The target was the purine-binding chemotaxis protein CheW from Paenibacillus.

Target sequence: MTASKQEQYIELALDEEYYAIRIQDVQEIIRMQPITAIPGSPAHVKGVICLRGEVVSVIGLRELFGMPAKLPSKDTRIVMVKHAETFVGVIVDRIHKVTVYNSIQVPPQGKAGGPSGCLTGIGLGDDRMAGLLNTEQLWLTPS

Starting binder sequence: SKRRAALIALRDELLAQGNPLGEEIDEVLQEAEGVPDDDEDAFEDVVRPSFREYGKEFYAVVLNAMLKADQ

Modelled complex:
């Protein structure tokens, strides 16, 4: 049978938990830059940045998943993810690697607002698992 | 810089294999020639626009090489 080409993922971390985004859904990865807050926005909606003359919304993945706040570090990145006709930035603690997963399993049934509610699958690699993010749902559920 | 050294090694390997990604990496290294060797953040900033200009294979290979160099 035809050997399938496995999709490549950008593996990222929040503390010691790993998640991943399909590489074709990522426009670019940038370092932290000043974010203009939007008064009254949900906690996970950190604000906007100006990227090459365009205003781009930025969300915090830690806040979306209800994790404790963490100050940005030198490893903190904003992953620019394709969404419809534009992009949304997603703040993560660090980028780990680009990889493929040996298998993808169905994610556990998630509760509203939890990490599993934003997953399309669980990627099983050689030495770890990663939650595969549903990029279409990361910004649909304001707090 | 560790990231620059990693991309130089990767470019040389790919050029030896006749892989066109080697030429793309060489173009990025030329754009980064003015970046100080000890400024990994500035190197990243120069390389970042090339991810939009080249295909996802370039993106995966180059990003992975830089992340591995950070270890």

All structures and binding outcomes described here were predicted by computation, and none was measured.

The first variant combined R3Q in the binder's helix 1 with L63I in helix 4. R3 lay near the like charge of target R77, while L63 rested against target I10 and V98. The pair was predicted to weaken binding severely. No reliable binding arrangement emerged, so the cause was unclear, although isoleucine branches closer to the backbone than leucine and may have fitted the nonpolar surface poorly.

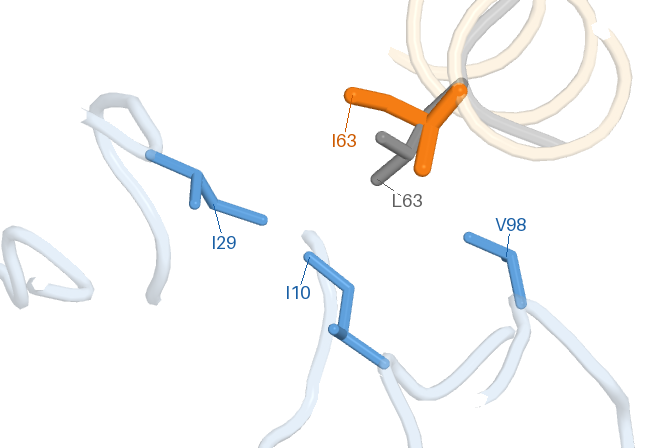
L63I beside target I10, I29 and V98, with the old side chain in gray, the new one in orange and target residues in blue. Only one of the repeated predictions is pictured each time, with dashes for its possible hydrogen bonds; a bond that most other predictions lack is treated as absent in the text.

D41Q, also made in the starting design, replaced a helix 3 aspartate that lay against target R31 and formed a salt bridge with it. Predicted binding fell sharply, and the binder could not be placed with confidence. Glutamine can form hydrogen bonds but has no charge, which suggested that the pairing with R31 helped anchor the complex.

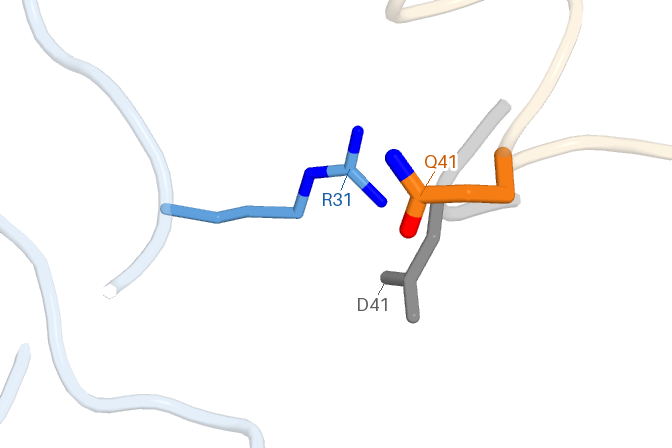
D41Q shown with target R31.

Next came R48S in helix 3 and V61A in helix 4. R48 lay across target E28 and I30, whereas V61 had no consistent contact with the target. This variant was predicted to improve binding and became the parent, the design on which further substitutions were made. S48 only grazed target E28, I29 and I30, and A61 stayed out of contact. Binder P49 now met target R52, while binder R52 moved from that arginine onto target E28. A smaller residue at 48 may have let helix 3 settle better, though neither substitution was tested alone.

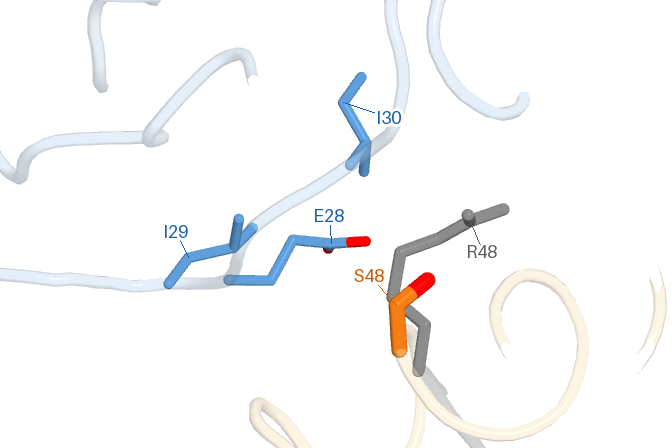
R48S beside target E28, I29 and I30.

R3Q was then paired with R52Y. Binder R3 was still near target R77. Binder R52, in helix 3, touched target Q27, E28 and F87 and formed a salt bridge with E28, despite lying close to target R52. The variant was predicted to impair binding greatly. Q3 made no lasting contact, while Y52 touched target Q27 and E28 and hydrogen-bonded to target R52, which lost its contact with binder P49. Losing the salt bridge may have outweighed any relief from repulsion, but R3Q could also have contributed.

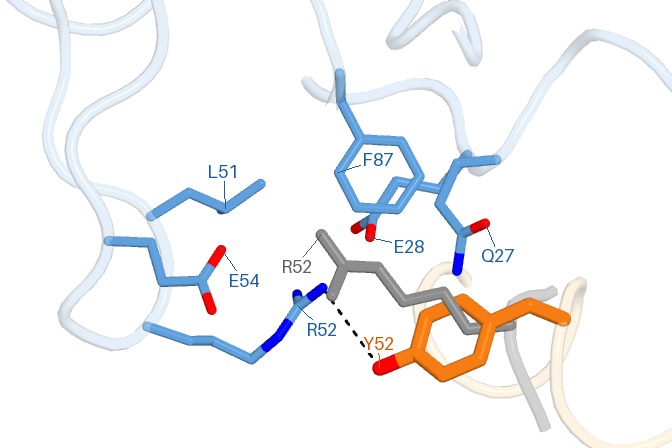
Binder R52Y among target Q27, E28, R52, E54 and F87.

F51Y added a hydroxyl to a helix 3 ring that leaned on target E28. It was predicted to weaken binding. Y51 barely reached target Q27, E28 and I29, and packing was lost between binder P49 and target R52 and between binder R52 and target E28. Accommodating the polar group probably disturbed this part of the helix.

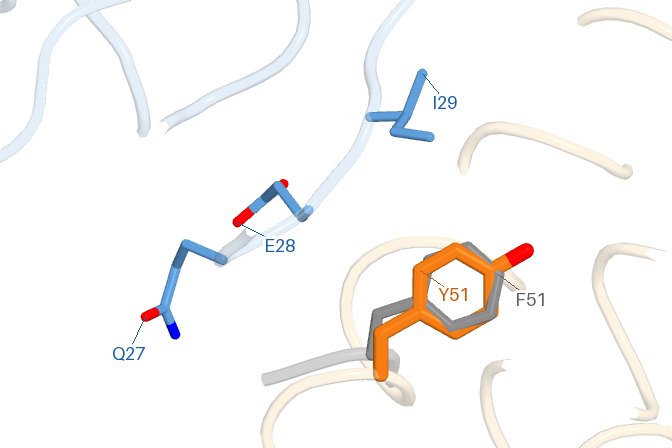
F51Y next to target Q27, E28 and I29.

E44W and P49Y put two aromatic residues into helix 3. E44 had touched target R31 and formed a salt bridge with target R77, and P49 had touched target R52. Predicted binding was essentially unchanged, and the parent was kept. W44 lay against target I29 and R77 and hydrogen-bonded to the I29 backbone, while Y49 retained the proline's partner. The new contacts may simply have offset the lost salt bridge.

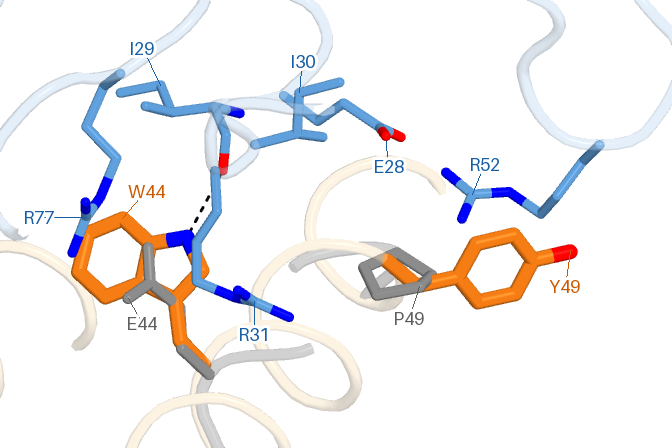
E44W and P49Y with target I29, R31, R52 and R77.

In helix 4, K56R and N64S altered a lysine that touched target I23 and Q24 and an asparagine that touched target V98 and hydrogen-bonded to its backbone. The pair was predicted to leave binding about the same and was not adopted. R56 hydrogen-bonded to Q24 but left I23, and S64 stayed against V98 without the backbone bond. Gains and losses may have balanced, or these contacts may have mattered little.

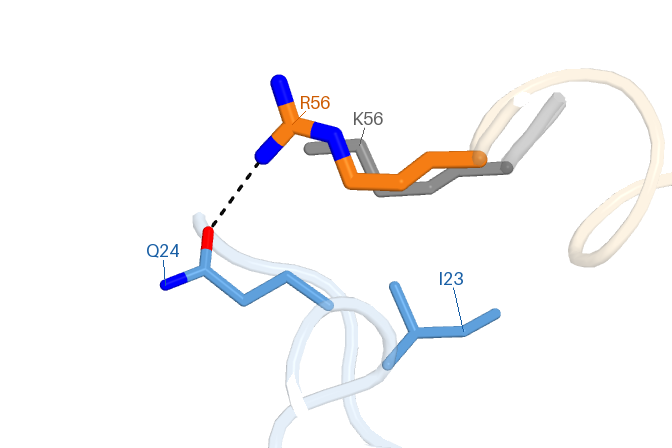
K56R beside target I23 and Q24.

D41Y and N64L replaced the aspartate paired with target R31 and the asparagine bonded to the backbone of target V98. A large loss of binding was predicted, with no dependable model of the complex. As with D41Q, removing the negative charge opposite R31 was a likely cause, although the leucine's share could not be separated.

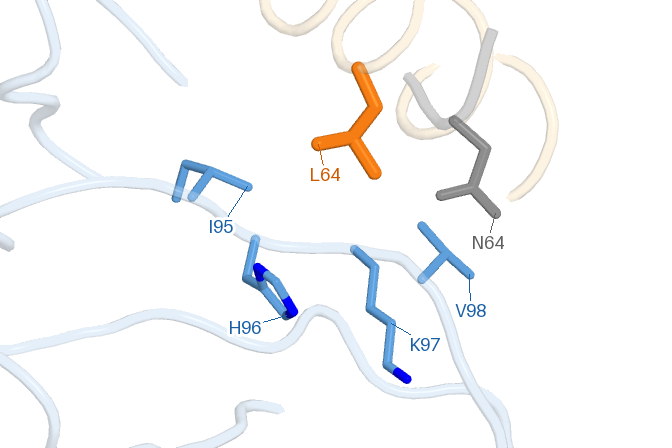
N64L near target I95, H96, K97 and V98.

Another variant joined E27A, at a helix 2 position without steady target contact, to N64E, at the position facing target V98. It was predicted to strengthen binding, and both substitutions passed into the parent. A27 remained off the interface, and E64 touched V98 without the backbone hydrogen bond. Binder K56 left target I23, bonded to the backbone of target V26 and came near the like charge of target K82. These mixed changes did not clearly explain the gain or assign it to either substitution.

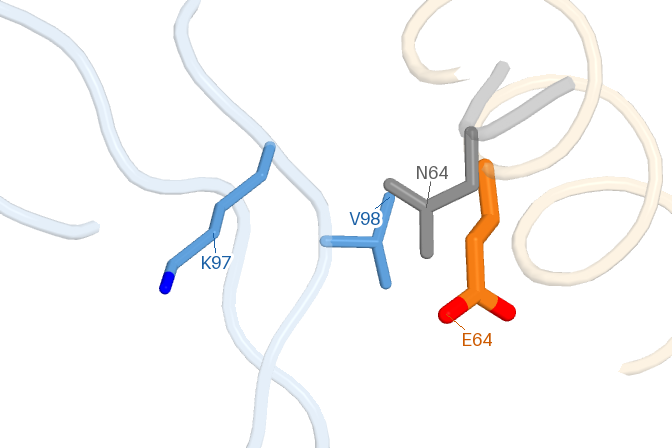
N64E with target K97 and V98.

Y59N and D70N both fell in helix 4, where Y59 covered target I10, I23 and V26 and D70 had no regular partner. Little change in binding was predicted, so the parent stayed. N59 only brushed I23 and V26, and N70 remained unengaged. Binder R52 gained a backbone-to-backbone hydrogen bond with target Q27 and binder L63 reached target I29, while binder K56 lost its hold on target Q24 and V26. The tyrosine ring appeared dispensable when its neighbors could adjust.

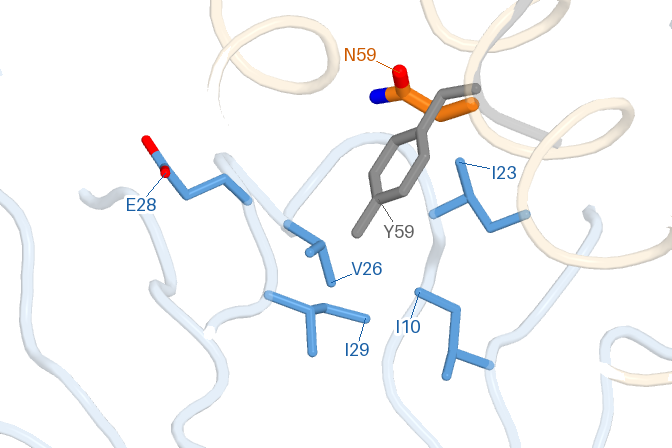
Y59N facing target I10, I23, V26, E28 and I29.

L63F and L67R exchanged two helix 4 leucines, the first lying on target I10 and V98 and the second on target I95 and K97. Together they were predicted to impair binding severely, and no trustworthy placement of the binder was found. Arginine at 67 plausibly gave up nonpolar packing while bringing positive charge near K97, but there were no contacts to confirm this.

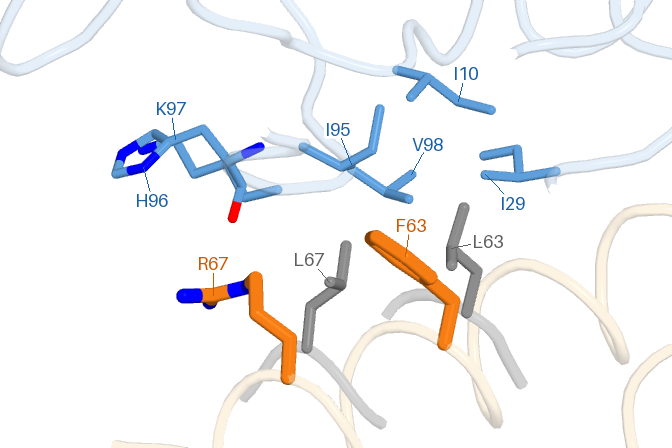
L63F and L67R with target I10, I29, I95, K97 and V98.

R52K was tried with E64L. In this parent, binder R52 touched target Q27, E28 and F87 and formed its salt bridge with target E54, while E64 touched target V98. The variant was predicted to weaken binding. The binder shifted, with K52 pairing with E28 and L64 spreading over target I95, K97 and V98. The parent's hydrogen bond from S48 to target E28 disappeared, as did the P49 contact. Lysine kept the charge but may have lacked arginine's reach and flat end group, and the wider contact at 64 did not prevent the loss.

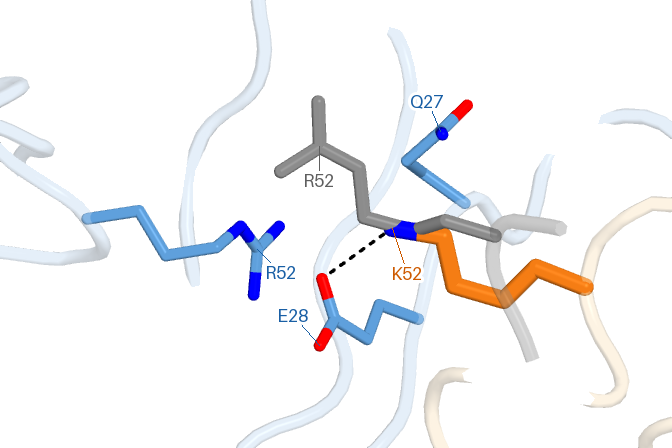
Binder R52K near target Q27, E28 and R52, with the parent superimposed on the variant's pose.

A60F and L63V enlarged one helix 4 side chain and shortened another. A60 had skimmed target Q8, I23 and V98, and L63 had rested on target I10 and V98. Predicted binding dropped steeply. F60 reached target I10, I23, V26, I29 and V98, but V63 lost contact, and binder S48, P49 and R52 each gave up an interaction. The ring may have filled the nonpolar patch at the cost of unseating the rest of the binder, or the leucine may have been missed.

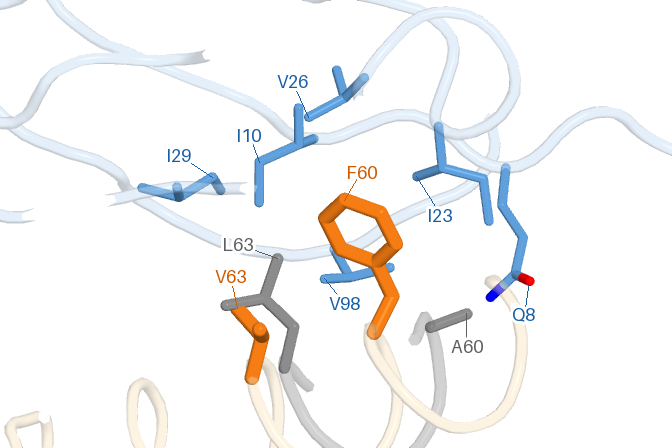
A60F and L63V among target Q8, I10, I23, V26, I29 and V98.

L63F returned alongside Y59R, changing the leucine on target I10 and V98 and the tyrosine on target I10, I23 and V26. The predicted effect on binding was negligible, and the parent was retained. R59 hydrogen-bonded to the V26 backbone, F63 covered target I10, I23, V26 and I29, and the backbones of binder R52 and target Q27 bonded again. Phenylalanine seemed to take over the surface that tyrosine had vacated. Its earlier result could therefore have reflected either L67R or crowding with Y59.

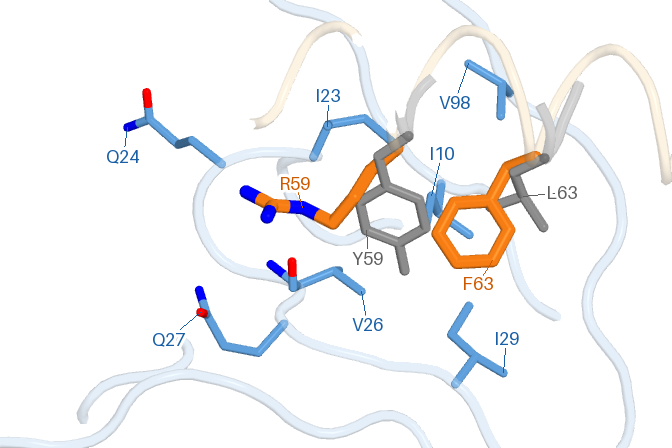
Y59R and L63F beside target I10, I23, V26, I29 and V98.

D45R and L67S altered a helix 3 aspartate that formed a salt bridge with target R31 and the leucine lying against target I95 and K97. This combination was predicted to weaken binding greatly, leaving the binder's position uncertain. Repulsion from R31 and loss of nonpolar contact at 67 were both plausible causes.

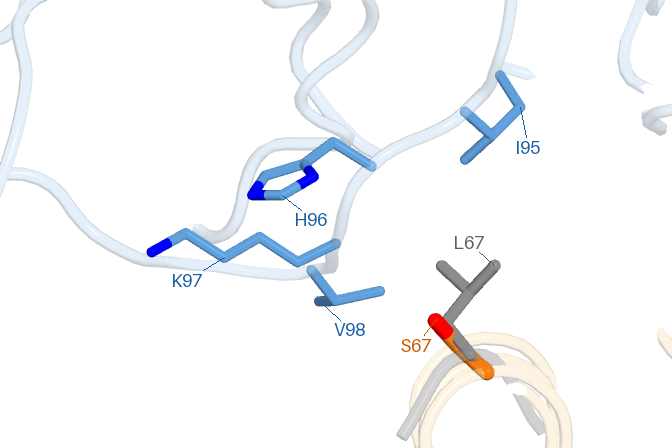
L67S near target I95, H96, K97 and V98, with the variant superimposed on the parent's pose.

R52D reversed the charge of the binder arginine paired with target E54, and the accompanying Y59H replaced the ring on target I10, I23 and V26. Binding was predicted to be much weaker. D52 hydrogen-bonded to target Q27, as did the backbone of binder F51, but H59 found no steady partner, and binder E44, S48 and P49 lost contacts. Aspartate probably suited the neighborhood of target E28 and E54 poorly, though histidine may have added to the damage.

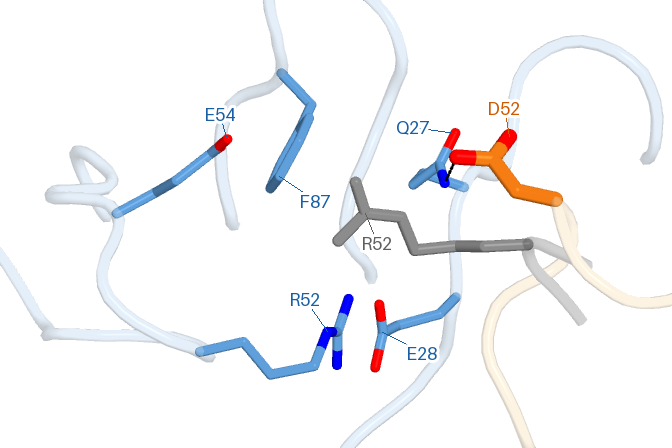
Binder R52D with target Q27, E28, R52, E54 and F87.

F51V and Y59W shrank the side chain on target E28 and enlarged the one on target I10, I23 and V26. They were predicted to impair binding heavily. V51 fell out of contact, while W59 lay against target I23, V26, E28 and I29. Binder E44, S48 and P49 again lost interactions, suggesting that the missing phenyl ring, the bulky tryptophan or both had disturbed helix 3.

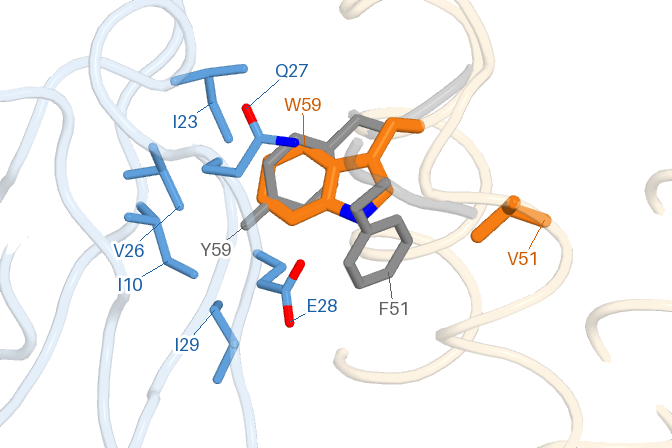
Y59W and F51V beside target I10, I23, V26, E28 and I29.

Y59L changed only the tyrosine lying on target I10, I23 and V26. It was predicted to strengthen binding greatly and was carried forward. L59 kept I23 and V26, and binder K56 regained I23. Binder S48 switched its hydrogen bond from target E28 to the backbone of target I29, and binder R52 bonded backbone to backbone with target Q27. That Q27 bond had also appeared in the Y59N and Y59R variants without a net gain, so it was unlikely to be the whole explanation. Leucine probably allowed a snug approach to the target strand while preserving nonpolar packing that those polar residues gave up.

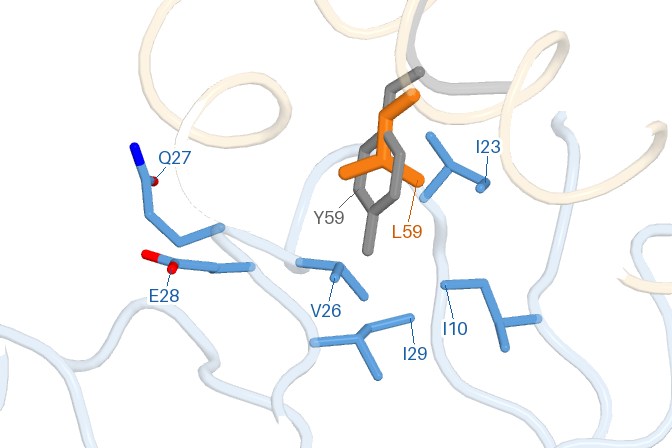
Y59L facing target I10, I23, V26, Q27, E28 and I29.

The best design overall carried R48S, V61A, E27A, N64E and Y59L. It was predicted to bind far better than the starting design, and its interface was modelled with confidence.

Final binder sequence: SKRRAALIALRDELLAQGNPLGEEIDAVLQEAEGVPDDDEDAFEDVVSPSFREYGKEFLAAVLEAMLKADQ

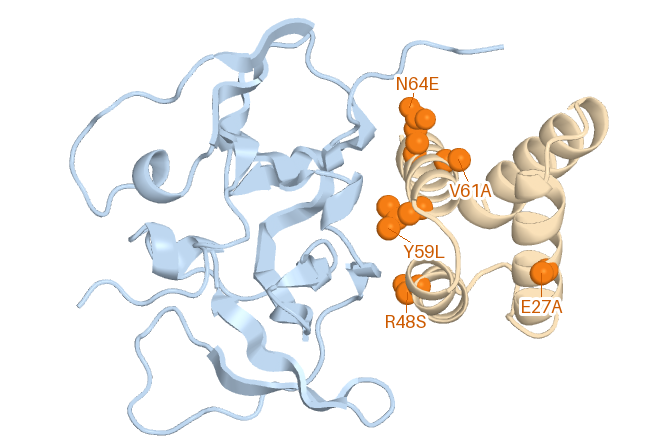
The whole final complex, with the target in pale blue, the binder in pale orange and side chains that differ from the start as orange spheres.

Against CheW, the predictions favored a binder with a largely polar contact surface on helix 3 and a largely nonpolar one on helix 4. On helix 3, they favored acidic residues at 41, 44 and 45 opposite target R31 and R77. The evidence was clearest for D41, while tryptophan was tolerated at 44 alongside P49Y. Farther along, the preferred set was a small hydrogen-bonding serine at 48, phenylalanine at 51 against target E28, and arginine at 52 reaching target E54 and F87, with hydrogen bonds to the target backbone at Q27 and I29.

On helix 4, the predictions favored leucines at 59, 63 and 67 over the surface formed by target I10, I23, V26, I29, I95 and V98, with a small alanine at 60. Position 56 accepted lysine or arginine, and position 64 accepted several polar side chains. The predictions argued against neutralizing D41 or adding a hydroxyl to F51. On the less direct evidence of paired substitutions, they also argued against reversing the charge at 45, replacing binder R52 or L67, putting isoleucine or valine at 63, and adding bulk at 59 or 60.